User: The target is an NAD(P)H-dependent oxidoreductase from an unclassified Streptomyces.

Target sequence: MNPITVAAPSRKPTKTLHPRLDADTSLAPASGPLVVAVTGSPSNHSMSTAAALGVLEGLETDGFHVRHLPVRELPADSLVHCRRDQPQIRAALDLIDRAHGVVVATPIYQTSFSGLLKIFLDLLGRDALAGKTVLPTATAGTLAHLLGIEYGLTPVLRALGATCTKGLFLLENAFERPSPDGPGCRLGPDAVDKTRKAANDLAATMTSGARNR

Starting minibinder: GRYNAAQFERHFRDDPDLRRLFRLIERDDDGDGDAATVDEAEDAVERVRARDPEQLREFYDVLIRSLN

This is the structural model for those sequences.
Amino acid sequence: MNPITVAAPSRKPTKTLHPRLDADTSLAPASGPLVVAVTGSPSNHSMSTAAALGVLEGLETDGFHVRHLPVRELPADSLVHCRRDQPQIRAALDLIDRAHGVVVATPIYQTSFSGLLKIFLDLLGRDALAGKTVLPTATAGTLAHLLGIEYGLTPVLRALGATCTKGLFLLENAFERPSPDGPGCRLGPDAVDKTRKAANDLAATMTSGARNR
Amino acid sequence: GRYNAAQFERHFRDDPDLRRLFRLIERDDDGDGDAATVDEAEDAVERVRARDPEQLREFYDVLIRSLN
Repeated sequence: MNPITVAAPSRKPTKTLHPRLDADTSLAPASGPLVVAVTGSPSNHSMSTAAALGVLEGLETDGFHVRHLPVRELPADSLVHCRRDQPQIRAALDLIDRAHGVVVATPIYQTSFSGLLKIFLDLLGRDALAGKTVLPTATAGTLAHLLGIEYGLTPVLRALGATCTKGLFLLENAFERPSPDGPGCRLGPDAVDKTRKAANDLAATMTSGARNR
Repeated sequence: GRYNAAQFERHFRDDPDLRRLFRLIERDDDGDGDAATVDEAEDAVERVRARDPEQLREFYDVLIRSLN
């Protein structure tokens, strides 16, 4: 199966939860705004990834084109050695380049965003996020890390040229634990509400106040 | 990590938003936090940022250091 076939026919919200990073740069530009969720968790059962996908689901329902870019699925050797010309890395960078909005999601490790996310962000060129609206998203086990987005993640995103919205911060207790039969974390009711609000804010900021909304 | 209430009182007692933020963090650490706790904390942060962003940074630095 080629990546073009997988990406082109999607009309269902849940298909965006499984986009592969092998999306081809030969794809025609999206006809509407594109939002890409870059997720920096190394874990299969990531709360920050679940939050980012919840944001994407809301946006897709509202008519945005959405894609998921899990950094953990990129070739580790190419990430560590900064091999921007490796095909999967190039496809990821091209996807970011086409995006109008970006959700950047991470767990809080060692008081800051994940090292895996930082390795990917280091592959982006100067001003790579210029003209894009970025929703920084973090999950943590304690409210003490609330400012970790503002003081850790957002400065990096702004140095890349991003216009950052208010960050989405979620406590781990806002998630439902994975069932033995199911993959991944699910959003609890409070997390659903906050992700919906963050998605709305991202959408509004991307479209600016010039339009009647 | 434990929070030193006396240390925070000494540095931040004159700012009601920072006192509120600290109490919300203590409530969460004790397991009593809820969805409104995060929202209230974010509101307090916004008010401090608008008024004194350097004091907000100092608060964060003291808070993070005390988690050890």

Advisor: Every structure and binding outcome discussed here is a computational prediction, not a measurement.

User: Binder P53, in helix 4, only grazes target Y151. Which binds more strongly, P53Y or the starting design?

Advisor: The starting design is predicted to bind more strongly and remains the current lead. The new tyrosine does rest against target Y151, so the contacts don't explain the drop. Proline may help by setting up the start of its helix.

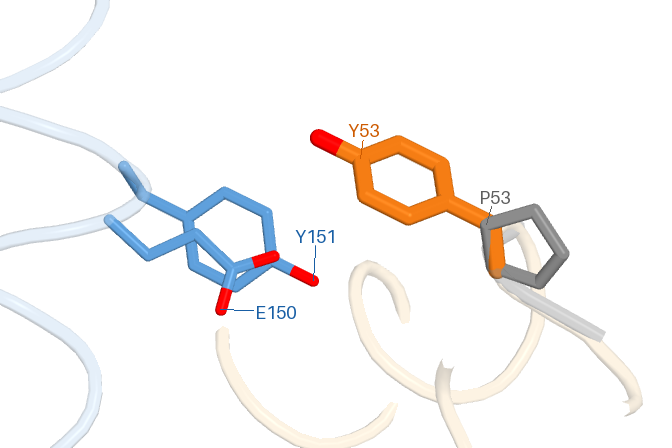
P53Y near target E150 and Y151, with the old side chain gray, the new one orange and target residues blue. Each close-up shows one of several predicted models, with close polar atoms joined by dashes; some don't hold up in repeat predictions, and the text doesn't count them.

User: Take L24Y, I25V, E42D and P53Y together. Binder L24 brushes target L143, I25 lies against L143 and A144, and P53 grazes Y151. Binder E42 meets target L146 and forms salt bridges with K166 and K194. How does this mutant fare?

Advisor: Far worse in the prediction, with no reliable bound arrangement to inspect. P53Y is already unfavorable alone, and the shorter valine and aspartate may reach their partners poorly, but the causes can't be separated.

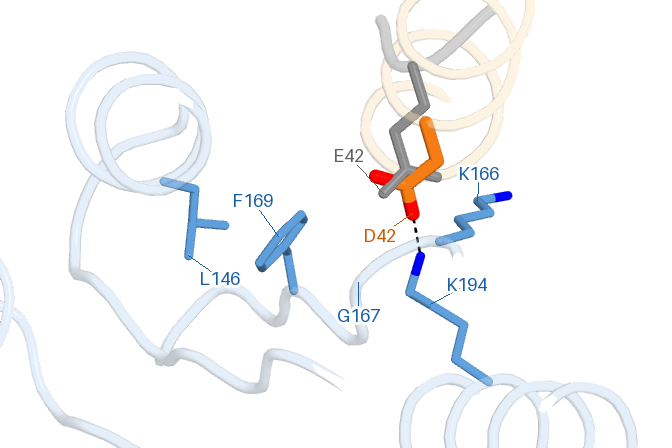
E42D with target L146, K166, F169 and K194.

User: Binder D28, in helix 2, touches target L143 and L171 and hydrogen-bonds to the L143 backbone. Does D28I bind more tightly or more loosely?

Advisor: Neither; predicted binding is about the same, so the current lead stands. Isoleucine keeps both leucine contacts and loses the hydrogen bond. Its nonpolar surface may make up the difference.

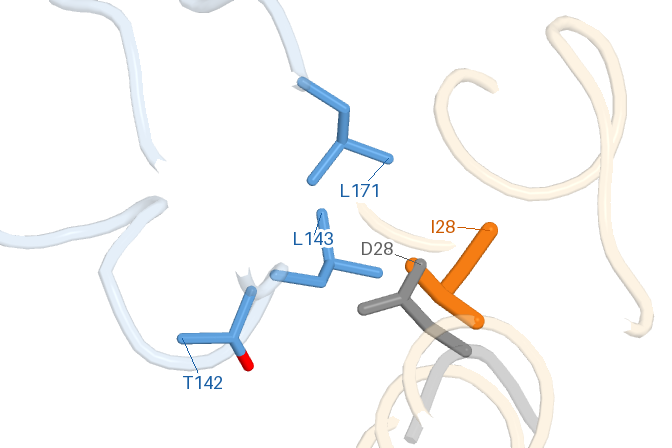
D28I beside target T142, L143 and L171.

User: Binder G33, in the loop between helices 2 and 3, has only marginal contact with target N173. How does G33A rank against the current lead?

Advisor: The mutant is predicted to be stronger and becomes the current lead. Binder A33 and V38 now nestle against target L143, and the backbones of G31 and A33 hydrogen-bond to target N173, although binder D39 loses its salt bridge to target K194. Alanine is less flexible than glycine and probably steadies the loop.

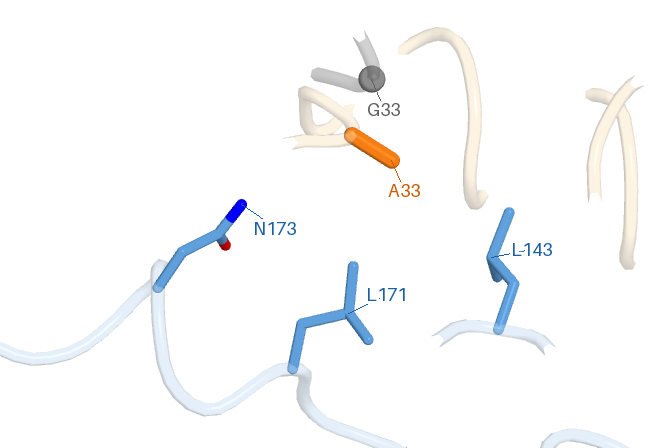
G33A with target L143, L171 and N173.

User: Consider L24W, A33T, A41F and I64Q. Binder L24 skims target L143, A33 and A41 rest on it, A33 also bonds to N173, and I64 sits against T111. How does this mutant do?

Advisor: It is predicted to fare worse, so the current lead stays. Binder W24 still only skims the target, T33 keeps alanine's contacts, and F41 adds target L146. Polar Q64 nearly loses target T111, a plausible cost, though crowding by the larger side chains could also matter.

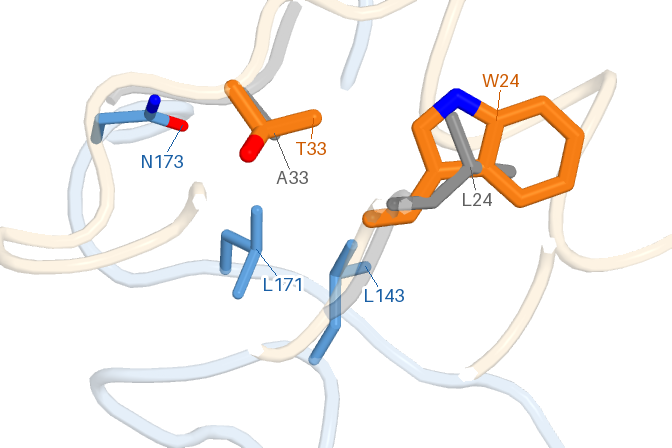
A33T and L24W near target L143, L171 and N173.

User: In helix 4, binder L56 contacts target L147 and Y151, L63 and L67 flank A144, and I64 meets T111. Is binding tighter or looser with L56V, L63K, I64V and L67F?

Advisor: Looser, by prediction, and the edits are dropped. Binder V56 keeps both partners, but K63, V64 and F67 make no lasting contact. This end of the helix seems to depend on nonpolar side chains of suitable size.

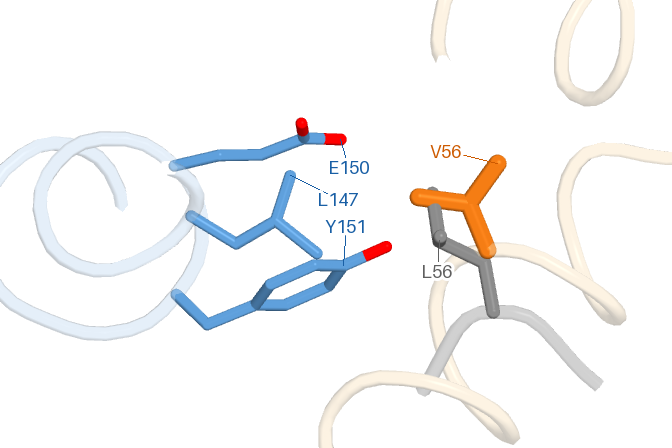
L56V beside target L147, E150 and Y151.

User: Rank N4D, H11M, D30R and Y60H together against the current lead. Binder Y60 lies against target L147 and Y151, while the other three have no consistent contact.

Advisor: The mutant appears stronger in the prediction and becomes the current lead, with all four edits. Binder H60 keeps tyrosine's partners, and the other three stay off the target. Binder D28 gains a hydrogen bond to target T142, and D39 regains K194. Meanwhile binder I25 loses target A144, G31 loses N173, and L56 loses Y151. The smaller ring may fit better, or the other edits may act through the fold, but none can be credited individually.

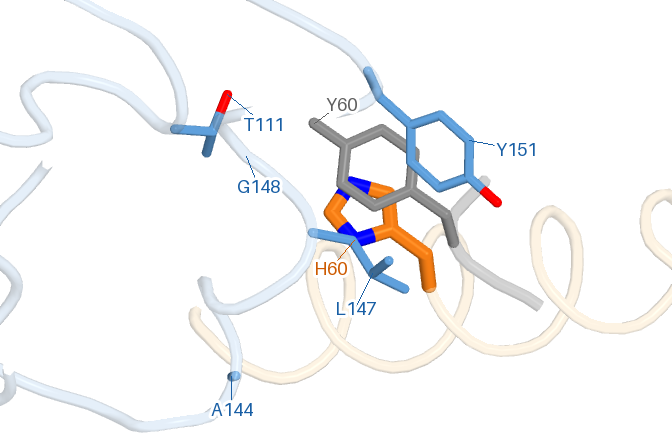
Y60H among target T111, A144, L147 and Y151.

User: Binder H60 now sits against target L147 and Y151. How does H60V fare?

Advisor: It is predicted to fare worse, so histidine stays. Valine touches the same two residues, leaving the contacts uninformative. A flat ring, whether histidine or tyrosine, may cover this surface better than a short, branched side chain, which also suits helices less well.

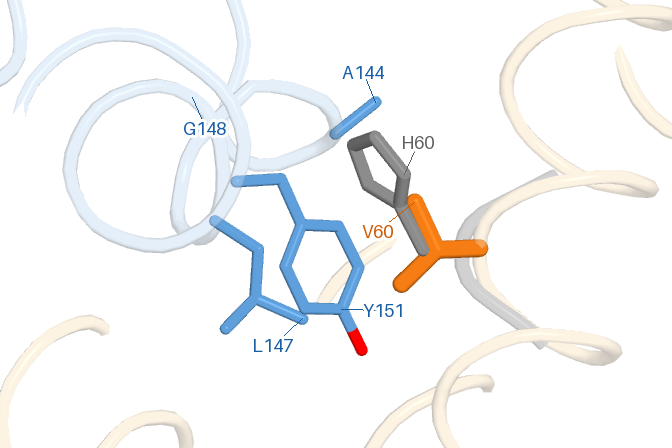
H60V with target A144, L147 and Y151.

User: What about A33Q, A41K, E42Y and R57Y? Binder A33 bonds to target N173, A41 touches L143, and E42 meets L146, K166 and K194. Binder R57 leans on target Y151 and bonds to it through its backbone.

Advisor: Modelled binding is much looser, and the current lead holds. Binder Q33 loses the hydrogen bond, and Y42 trades its salt bridges for target G167 and F169. Binder Y57 keeps arginine's contacts and L56 regains target Y151, but V38 loses L171. K41 puts a charge against target L143 and L146, which may be costly, as may the loosened loop.

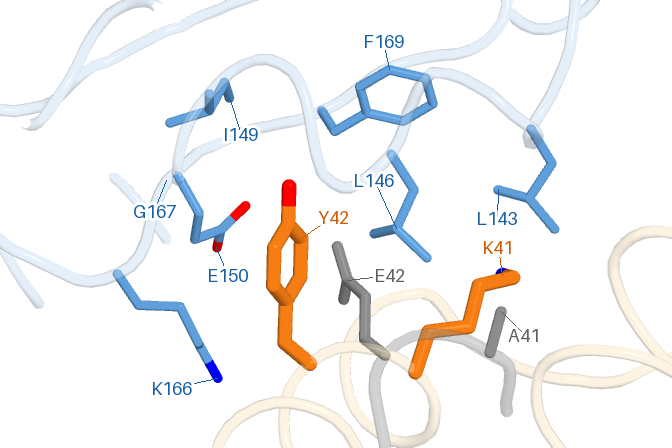
E42Y and A41K near target L143, L146, K166 and F169.

User: Binder A35 touches target D190, L56 touches L147, I64 touches T111, and L67 touches A144. Which is stronger, the current lead or a mutant with A35K, L56I, I64V and L67A?

Advisor: The current lead, by a wide predicted margin. Binder I56 keeps its partner, but the shorter V64 and A67 hardly reach the target. Binder K35 still meets target D190 but comes close to the like-charged K197, and binder D39 loses its salt bridge. Both repulsion and thinner packing could contribute.

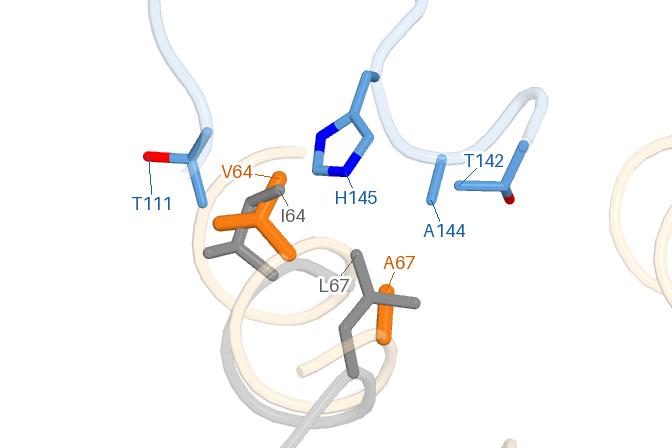
I64V and L67A opposite target T111, A144 and H145.

User: Take L24I, A33M, R57F and I64M. Binder L24 grazes target L143, A33 bonds to N173, R57 holds Y151, and I64 meets T111. How does this mutant compare?

Advisor: It fares worse in the prediction and isn't kept. Binder I24 and F57 behave like their predecessors, M64 adds target H145, and I25 regains A144. Binder M33 lies on target L143 but loses the N173 bond, while binder A41 loses L143. The long methionine may be displacing the loop.

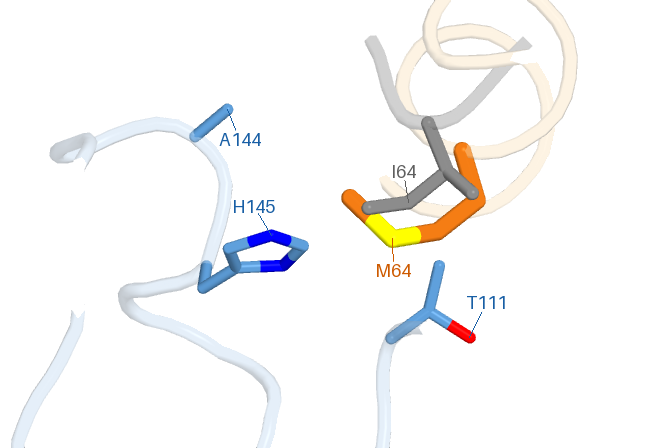
I64M beside target T111, A144 and H145.

User: Binder R2 brushes target T142, A35 meets D190, V38 sits on L143 and L171, and L67 meets A144. Do R2A, A35M, V38F and L67Y together tighten or loosen binding?

Advisor: They are predicted to loosen it greatly, leaving the current lead in place. Binder A2 is off the target, M35 adds target K194, Y67 keeps A144, and I25 regains it. Binder F38 spreads across target L143, L146, F169 and K194 but leaves L171. Binder A33 also loses target N173, and E42 loses L146, suggesting that added bulk pushes helix 3 out of position.

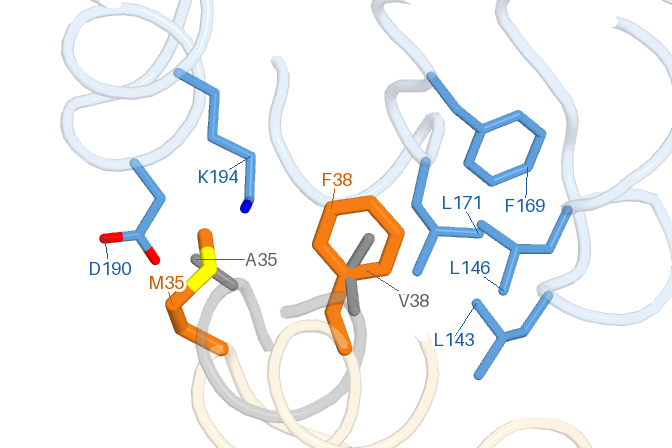
V38F and A35M with target L143, F169, L171, D190 and K194.

User: Binder E42 touches target L146 and pairs with K166 and K194. How does E42Y alone rank?

Advisor: The two look equivalent in the prediction, so the current lead stands. Tyrosine gives up the salt bridges but rests on target L146 and F169 and hydrogen-bonds to the L146 backbone. Binder V45 also gains target L146. These contacts apparently compensate, so E42Y by itself doesn't account for the earlier drop in the mutant containing it.

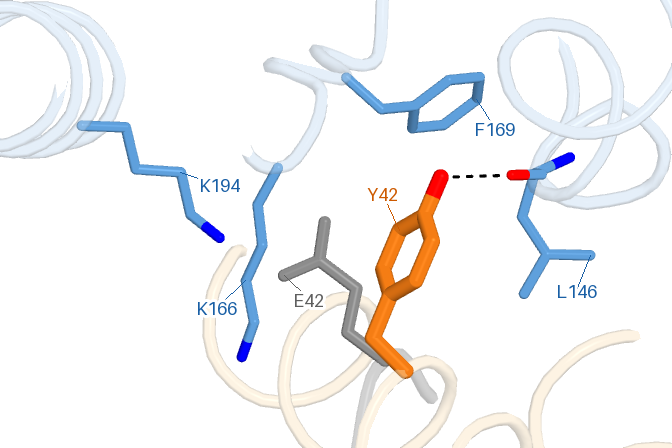
E42Y among target L146, K166, F169 and K194.

User: Consider V38I, E46K, L56F and I64Q. Binder V38 contacts target L143 and L171, E46 forms a salt bridge with K166, L56 meets L147, and I64 meets T111. How does this mutant fare?

Advisor: Far worse by prediction, so nothing carries forward. Binder I38 swaps target L143 for F169, and Q64 hydrogen-bonds to H145 and the A144 backbone. Binder F56 adds target Y151, but R57 loses its bond there. E46K removes a salt bridge and puts a positive charge near target K166, a likely contributor.

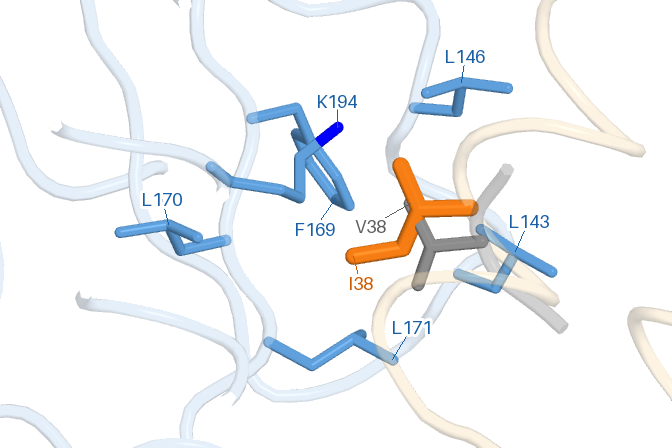
V38I near target L143, F169 and L171.

User: Binder R2 skims target T142, I25 and A41 touch L143, and R49 both lies against E150 and pairs with its charge. Is binding tighter or looser with R2L, I25T, A41L and R49K?

Advisor: Much looser in the model, and the current lead remains. Binder L2 makes no regular contact, T25 keeps target L143, L41 adds L146, and K49 retains only the salt bridge. Binder G31, A33 and L56 recover earlier contacts, but D28 loses target T142 and D39 loses K194. Crowding at position 41 or a more polar position 25 may be responsible.

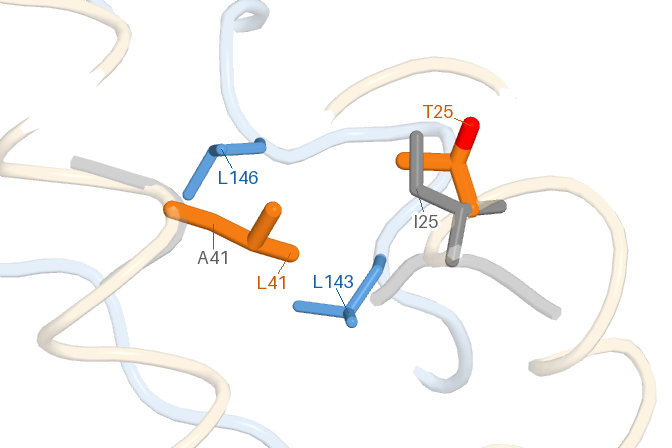
A41L and I25T beside target L143 and L146.

User: Binder R2, near the N-terminus, only grazes target T142. Which is stronger, R2V or the current lead?

Advisor: Neither; they are predicted to be equivalent, and arginine stays. Valine makes no lasting contact, so that light touch probably contributes little.

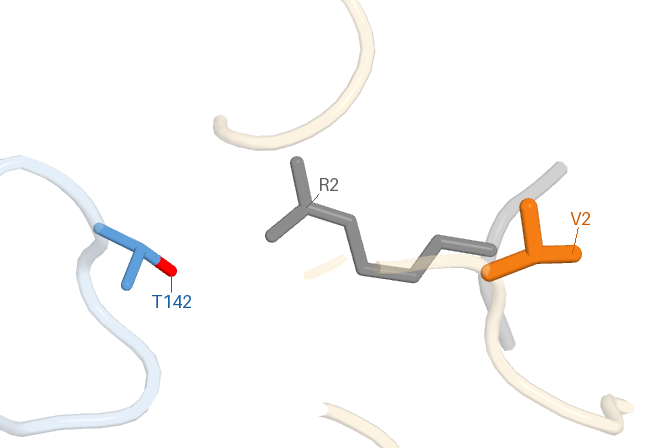
R2V near target T142.

User: Which design is best overall?

Advisor: The current lead, carrying N4D, H11M, D30R, G33A and Y60H. It has a confidently modelled interface and is predicted to bind far better than the starting design.

Final sequence: GRYDAAQFERMFRDDPDLRRLFRLIERDDRGDADAATVDEAEDAVERVRARDPEQLREFHDVLIRSLN

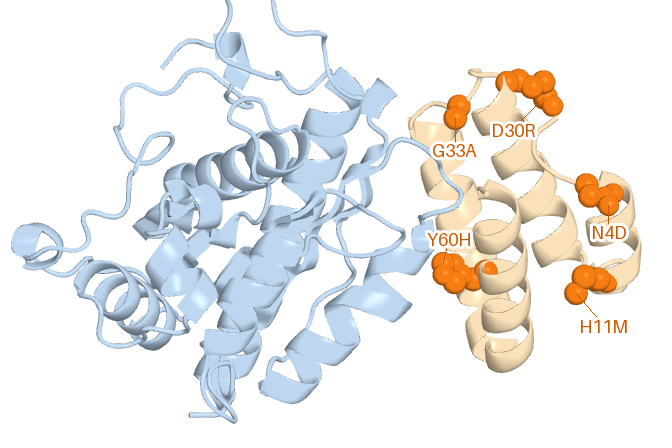
The whole final complex, with the target pale blue, the binder pale orange and side chains that differ from the start as orange spheres.

User: What does this target want from a binder?

Advisor: The predictions favor compact nonpolar side chains over target L143, A144, L147 and L171, supplied by binder I25, V38, A41, V45, L56, L63 and L67, with I64 against target T111. They favor alanine over glycine at binder 33, whose backbone bonds to target N173, and a ring over valine at 60, beside target L147 and Y151. Binder R57 also holds target Y151.

Around this patch, the favored design matches charges: binder D39, E42 and E46 face target K194 and K166, and binder R49 faces target E150. Binder position 28 also tolerates isoleucine, 42 tyrosine and 2 valine.

The predictions disfavor tyrosine in place of binder P53. With less certainty, since these edits come in groups, they argue against lysine at 35 or 46, extra bulk at 33, 38 or 41, and shorter or more polar side chains at 63, 64 and 67. Touching more target residues does not by itself improve predicted binding.